# Side-chain swaps in a nanobody against the flagellar protein FlgN

Target, FlgN from an unclassified Candidatus Margulisiibacteriota bacterium: MSNDISNKIIRLREAEDVLYTELQKIIIYEKTVLADGNYEKFDPIMEKKKNIMYKINIFEAELQTIKKRMSVSDKSVLVEVNKKEKLLAEKVAAIQSMEDANIKIIIEKLAEINKEVGTFGKKKHLEKHFGAYKSSPMSSKVFDAMI

Starting nanobody, numbered sequentially: QVQLQESGGGLVAAGGSLRLSCAASGNTFSINTVGWYRQAPGKERELVASISSDGDTNYADSVKGRFTISRDNAKNTVYLAMASLKPEDTAVYYCAAISRFKTLPDEDDPESYNYWGQGTQVTVSS

Backbone model:
């Protein structure tokens, strides 16, 4: 395995890191939208998340091609790859925790709305967004069924 | 922050069958490959079977044709169906997982696995 292949993995992971950073910003903004009750803003949030995950999945497909073609005998080139991948894994774990926290907020808001008269429009927007959460690639089941 | 919990171990007669389950919880988006390892008393852990996120499977020669690894994405669970069990299969069986961010894992090397369960005992009586 050459340094060229190791550098390609690093570049792909760096491109993903940029995209995961953008995703993190969107999830933070989403929390403020939940707090403010301005649920009409969820549609552009959902579209941005979908676009980012689509781009990430393109890079993941390229990484899978590399994984299937590479020999394990050349482990000395893996030090920087392993370092970059560990840092990215930590970032994504933090992102997943924030996503789970927002889902809990949505569930609480839906329970509150069921108790209030005249909240049909708010309920409809929030239920739509909760449905989008359940279909989101980031909210997928443990084992990536989207490959 | 991934938790793996094995179940389904126990005592079974030679020639019998058993199904192990590995349920994953916590930060599970980060899981790609799941493997089953086993460790008999006084021996090193050895890979029994693995399944990658794209569905590719791998088996130790000693279990080919008798064991089947599968997954149920809706239940966040990986299964090891064990048939035609032999006393030599007696071991503690561990579920283990590789991070989706490890592009170049060595699935036969336990150090490639980022997450480990506590293990479940399988005992095959003659």
């Amino acid at each position: 395995m050459s340094n060229d292949i190791s550098n390609k993995i690093i570049r792909l992971r760096e491109a993903e890191d940029v995209l995961y950073t953008e995703l993190q910003k969107i999830i933070i903004y989403e929390k403020t939208v939940l707090a403010d009750g301005n649920y009409e803003k969820f549609d552009p949030i959902m579209e941005k998340k979908k676009n980012i995950m689509y781009k990430i999945n393109i890079f993941e497909a390229e990484l899978q091609t590399i994984k299937k073609r590479m020999s394990v005998s050349d482990k000395s080139v893996l030090v920087e790859v392993n370092k970059k991948e560990k840092l990215l894994a930590e970032k994504v774990a933090a992102i997943q925790s924030m996503e789970d926290a927002n889902i809990k907020i949505i569930i609480e808001k839906l329970a509150e709305i069921n108790k209030e008269v005249g909240t049909f429009g708010k309920k409809k927007h929030l239920e739509k967004h909760f449905g989008a959460y359940k279909s989101s690639p980031m909210s997928s089941k443990v084992f990536d069924a989207m490959i | 922050q991934v938790q793996l919990q094995e179940s389904g171990g126990g005592l079974v007669a030679a020639g019998g069958s058993l199904r192990l389950s590995c349920a994953a919880s916590g930060n599970t988006f980060s899981i790609n490959t799941v493997g089953w390892y086993r460790q008999a008393p006084g021996k090193e852990r050895e890979l029994v079977a693995s399944i990658s996120s794209d569905g590719d499977t791998n088996y130790a020669d000693s279990v080919k044709g008798r064991f089947t690894i599968s997954r149920d994405n809706a239940k966040n669970t990986v299964y090891l169906a064990m048939a035609s069990l032999k006393p030599e299969d007696t071991a503690v069986y561990y579920c283990a997982a590789i991070s989706r961010f490890k592009t170049l894992p060595d699935e036969d090397d336990p150090e490639s696995y980022n997450y480990w369960g506590q293990g479940t005992q399988v005992t095959v009586s003659s």

All structures and effects described here are a structural model's predictions, plausible but unverified by experiment.

## Arg100Gly/Phe101Tyr

Arg100Gly/Phe101Tyr, in CDR3, was predicted to be severely damaging. Both original residues hydrogen-bonded through their backbones to the target's Arg13, and Phe101 also nestled against its Leu88, Ala89 and Val92. The candidate could not be placed reliably. Glycine may have loosened the loop, or tyrosine's hydroxyl may have suited the greasy patch poorly.

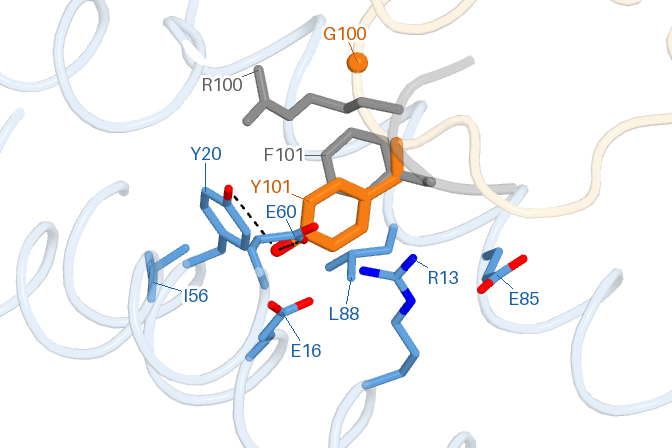
Arg100Gly/Phe101Tyr near the target's Arg13, Tyr20 and Leu88, with old side chains gray, new ones orange and target residues blue. In every panel, a dashed line is a polar contact in that particular model; only those that persist from model to model count as bonds in the text.

## Phe29Met/Phe101Val

Phe29Met/Phe101Val was computed to be highly unfavorable, with no dependable binding mode. In CDR1, Phe29 had rested on the target's Val92 and Met138. Replacing both rings with a flexible chain and a short, branched one probably left hydrophobic space unfilled.

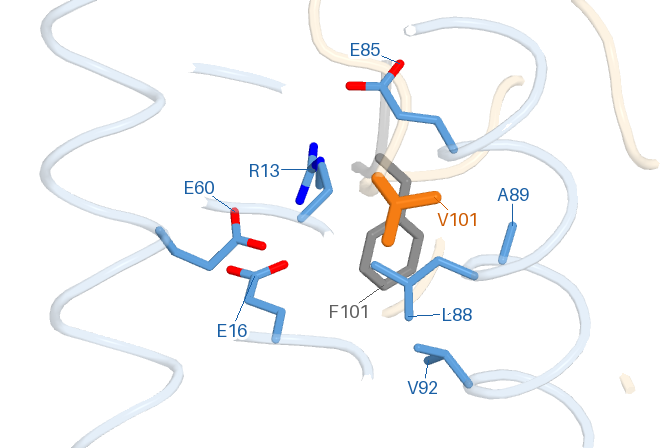
Phe101Val beside the target's Arg13, Leu88, Ala89 and Val92.

## Thr28Asn/Leu104Phe

Thr28Asn/Leu104Phe was predicted to be tolerated but brought no gain, so the starting sequence remained the working design. In CDR3, Phe104 kept leucine's contacts with the target's Ile9 and Leu78 and reached Ile66, Lys67, Met70 and Val72. In CDR1, Asn28 gave up threonine's contact with the target's Val142 and only grazed Phe143. Losses elsewhere, including the salt bridge from the binder's Asp54 to the target's Lys68, may have offset the larger ring's reach.

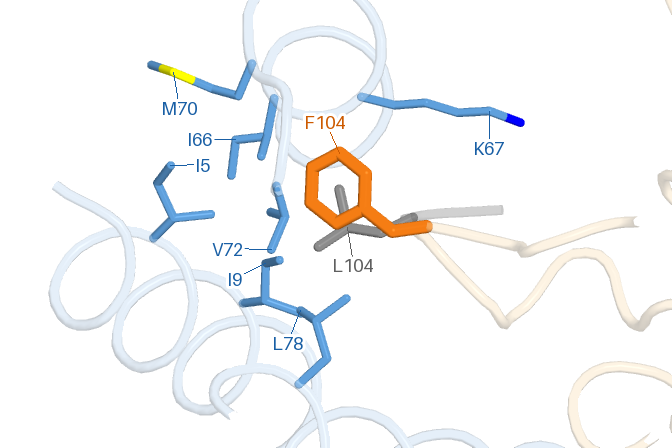
Leu104Phe among the target's Ile9, Ile66, Met70, Val72 and Leu78.

## Phe29Tyr/Ser99Arg

A steep, unfavorable change was computed for Phe29Tyr/Ser99Arg, which yielded no trustworthy complex. Ser99 in CDR3 had only brushed the target's Ala89. Arginine may have been too bulky there, while Tyr29 added a polar group at a nonpolar contact.

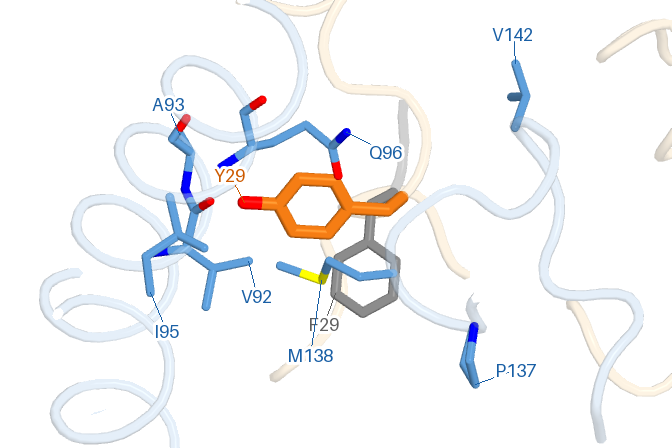
Phe29Tyr laid onto the working design's pose, near the target's Val92, Gln96 and Met138.

## Phe29Tyr/Asp109Ala

Phe29Tyr/Asp109Ala was predicted to be damaging. Tyr29 kept the target's Val92 but exchanged Met138 for Met53 and Gln96. In CDR3, Ala109 lost aspartate's faint contact with the target's Lys75, along with its complementary charge. The binder's Thr28, Asn73 and Thr103 also shed contacts, suggesting a wider disturbance.

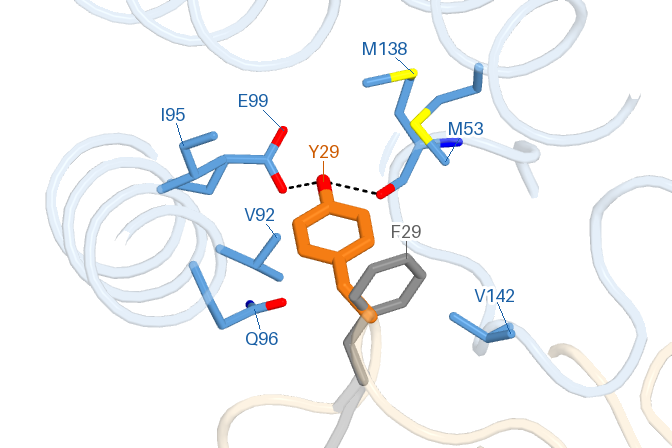
Phe29Tyr beside the target's Met53, Val92, Gln96 and Met138.

## Ser99Thr/Phe101Tyr

Though chemically modest, Ser99Thr/Phe101Tyr was computed to be strongly unfavorable. Tyr101 had again appeared in a candidate without a credible pose, casting suspicion on its hydroxyl, although threonine's extra methyl near the target's Ala89 could also have contributed.

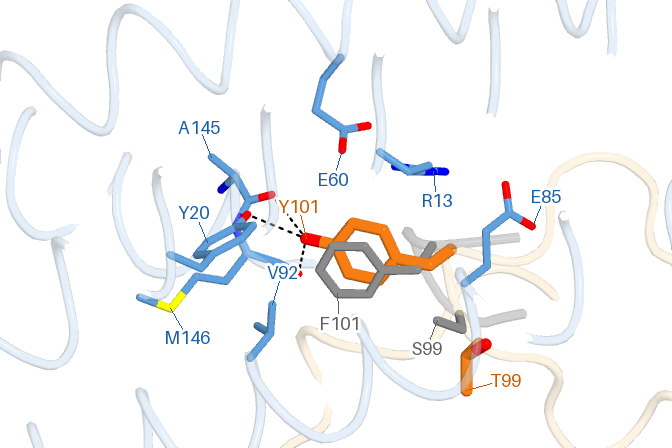
Ser99Thr/Phe101Tyr near the target's Arg13, Tyr20 and Val92.

## Asn27Ser/Phe101Leu

Asn27Ser/Phe101Leu was predicted to be very damaging, and its placement was uncertain. Asn27 in CDR1 had lain against the target's Ala93 and Gln96, which serine might struggle to reach. Leucine kept position 101 hydrophobic but lacked the ring's broad, flat face.

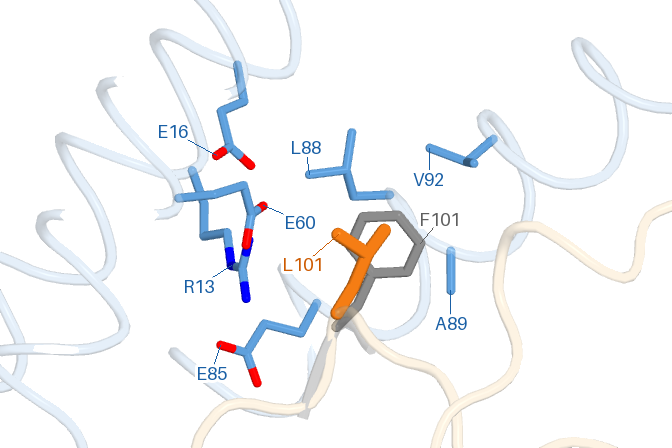
Phe101Leu near the target's Arg13, Leu88, Ala89 and Val92.

## Lys102Trp/Asp106Tyr

For Lys102Trp/Asp106Tyr, the computed effect was sharply unfavorable, with no convincing docked arrangement. Lys102 had skimmed the target's Arg13 and Glu85, while Asp106 formed a salt bridge with its Lys75. Large, neutral aromatics in CDR3 probably matched this charged surface poorly.

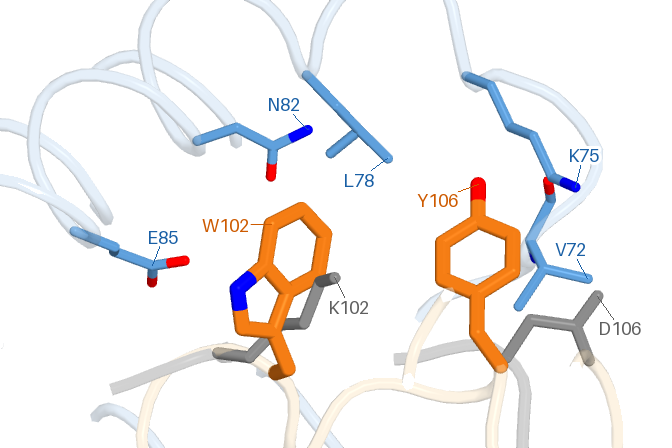
Lys102Trp/Asp106Tyr laid onto the working design's pose, near the target's Lys75, Asn82 and Glu85.

## Asn27Lys/Phe101Trp

Asn27Lys/Phe101Trp was predicted to be damaging. Lys27 left the target's Ala93 but gained a salt bridge to its Asp100. Trp101 retained the hydrophobic contacts and backbone hydrogen bond, while its side chain met the target's Tyr20 instead of Arg13. The binder's Phe29 lost its hold on the target's Val92, perhaps crowded by the larger ring. New contacts evidently did not guarantee a better design.

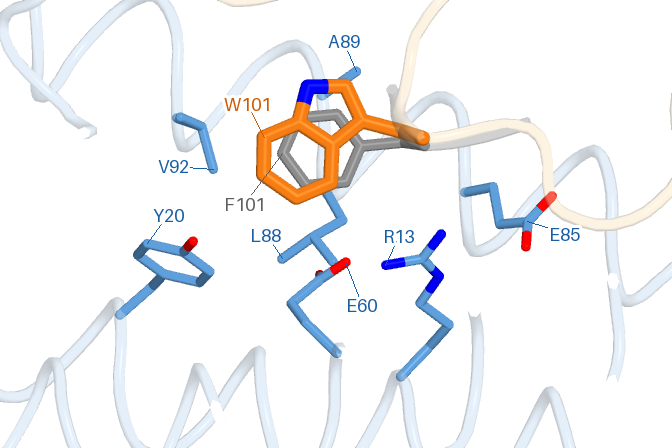
Phe101Trp among the target's Arg13, Tyr20, Leu88 and Val92.

## Phe29Tyr/Thr33Val

Phe29Tyr/Thr33Val, both in CDR1, was computed to be unfavorable. Tyr29 kept the original contacts and hydrogen-bonded to the target's Tyr20, while Val33 lost threonine's slight touch on its Lys67. The nanobody shifted, breaking the Asp54 salt bridge and the contacts of its Thr28 and Val34. Those losses may have outweighed the new bond.

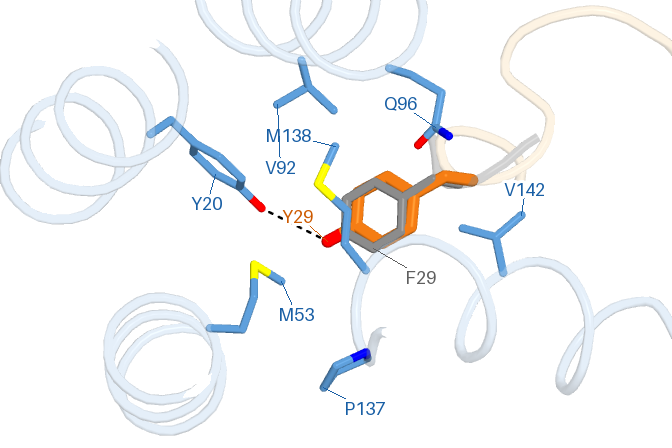
Phe29Tyr near the target's Tyr20, Val92 and Met138.

## Asn32Tyr/Leu104Ala

Asn32Tyr/Leu104Ala was predicted to be deeply damaging and produced no reliable pose. Alanine was probably too short to replace leucine against the target's Ile9 and Leu78. Tyrosine also added bulk in CDR1, where Asn32 had only grazed the target's Lys67.

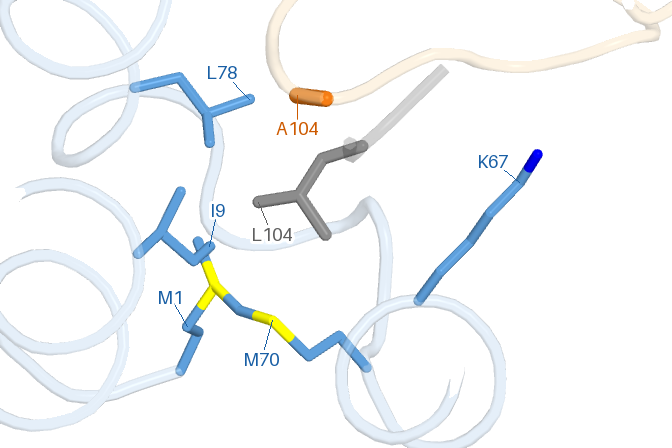
Leu104Ala laid onto the working design's pose, near the target's Ile9, Met70 and Leu78.

## Leu104Ile/Asn114Ser

Leu104Ile/Asn114Ser was predicted to be advantageous and became the working design. Ile104 held the target's Ile9 and Leu78 and added Met70 and Val72, suggesting that its branching suited this hydrophobic pocket. Position 114 in CDR3 made no lasting contact before or after, though an indirect effect remained possible. The pose moved, and the binder's Phe29 met the target's Phe143 as its Val34 and Asn73 left that ring.

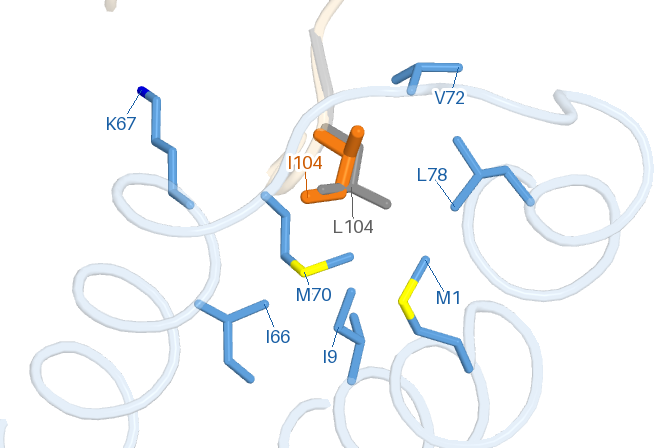
Leu104Ile among the target's Ile9, Met70, Val72 and Leu78.

## Pro105Ile/Ser112Asp

Added to that design, the CDR3 pair Pro105Ile/Ser112Asp was computed to be favorable and was carried forward. Ile105, like proline, leaned on the target's Lys67. Asp112 formed a salt bridge with the target's Lys75, where serine had made no stable contact. As the pose shifted, the binder's Asp106 lost its bridge to that lysine and Phe29 left the target's Phe143. The new charge pair may have been better placed, but the contacts did not clearly explain the gain.

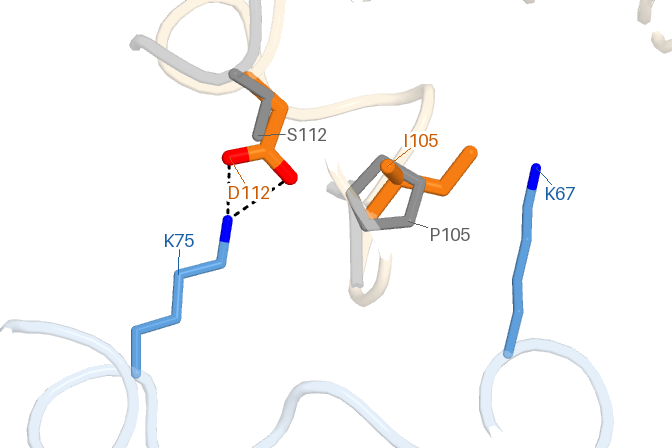
Pro105Ile/Ser112Asp beside the target's Lys67 and Lys75.

## Thr28His/Ser53Leu

Thr28His/Ser53Leu was predicted to be damaging and was dropped. Threonine's contact with the target's Val142, which had come and gone between models, gave way to histidine's glancing touch on Ser140. In CDR2, Leu53 just reached the target's Asp144, a poor partner for a hydrocarbon. Neither larger side chain appeared to find a snug site.

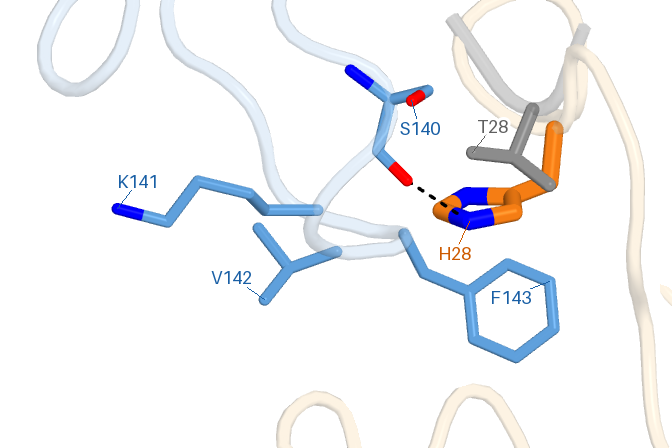
Thr28His near the target's Ser140, Val142 and Phe143.

## Asn27Pro/Ser30Asn

Asn27Pro/Ser30Asn, in CDR1, was predicted to be advantageous and was kept. Pro27 preserved the contacts with the target's Ala93 and Gln96. Where serine had merely brushed the target's Ala89, Asn30 hydrogen-bonded to that residue's backbone and to Gln96. The backbone of the binder's Thr28 also gained a bond to Gln96. Proline may have stiffened the loop while the longer amide bridged to the helix.

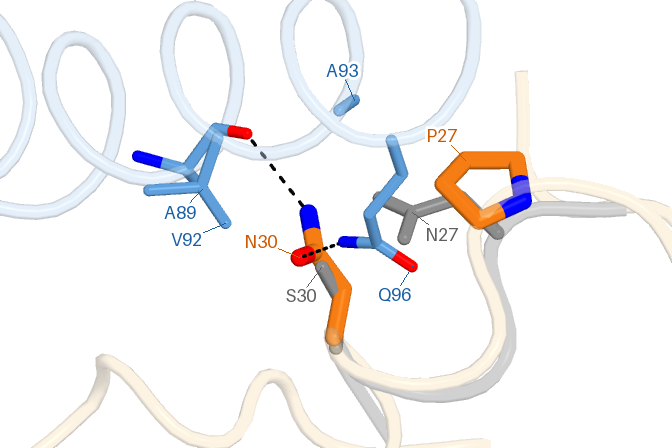
Asn27Pro/Ser30Asn against the target's Ala89, Ala93 and Gln96.

## What the predictions favor

The best design carried Asn27Pro/Ser30Asn/Leu104Ile/Pro105Ile/Ser112Asp/Asn114Ser. It was computed to be far more favorable than the start, with a confidently modelled interface.

Final sequence: QVQLQESGGGLVAAGGSLRLSCAASGPTFNINTVGWYRQAPGKERELVASISSDGDTNYADSVKGRFTISRDNAKNTVYLAMASLKPEDTAVYYCAAISRFKTIIDEDDPEDYSYWGQGTQVTVSS

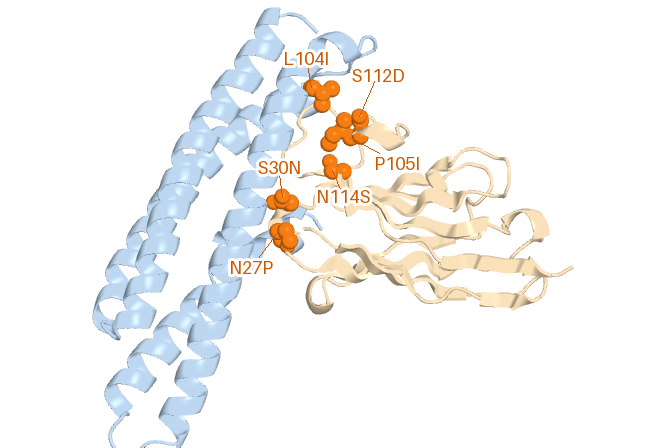
The final complex, with the target pale blue, the binder pale orange and side chains differing from the start as orange spheres.

Because swaps came in pairs, preferences at single positions were inferences. The predictions favored phenylalanine at binder positions 29 and 101, flanking the target's Val92, and a substantial hydrophobe at 104, preferably isoleucine, against its Ile9, Val72 and Leu78. Ile31 and Ile105 supplied further nonpolar contact with the target's Phe143 and Lys67, respectively.

Around these anchors, the model favored well-placed polar groups: Thr103 bonding to the target's Arg13 and Glu85, Asn30 beside Pro27 engaging its Gln96, and Asp109 and Asp112 pairing with its Lys75. The predictions argued against replacing either phenylalanine, even with tyrosine, shrinking position 104 to alanine, or trading CDR3's charged residues for bulky aromatics.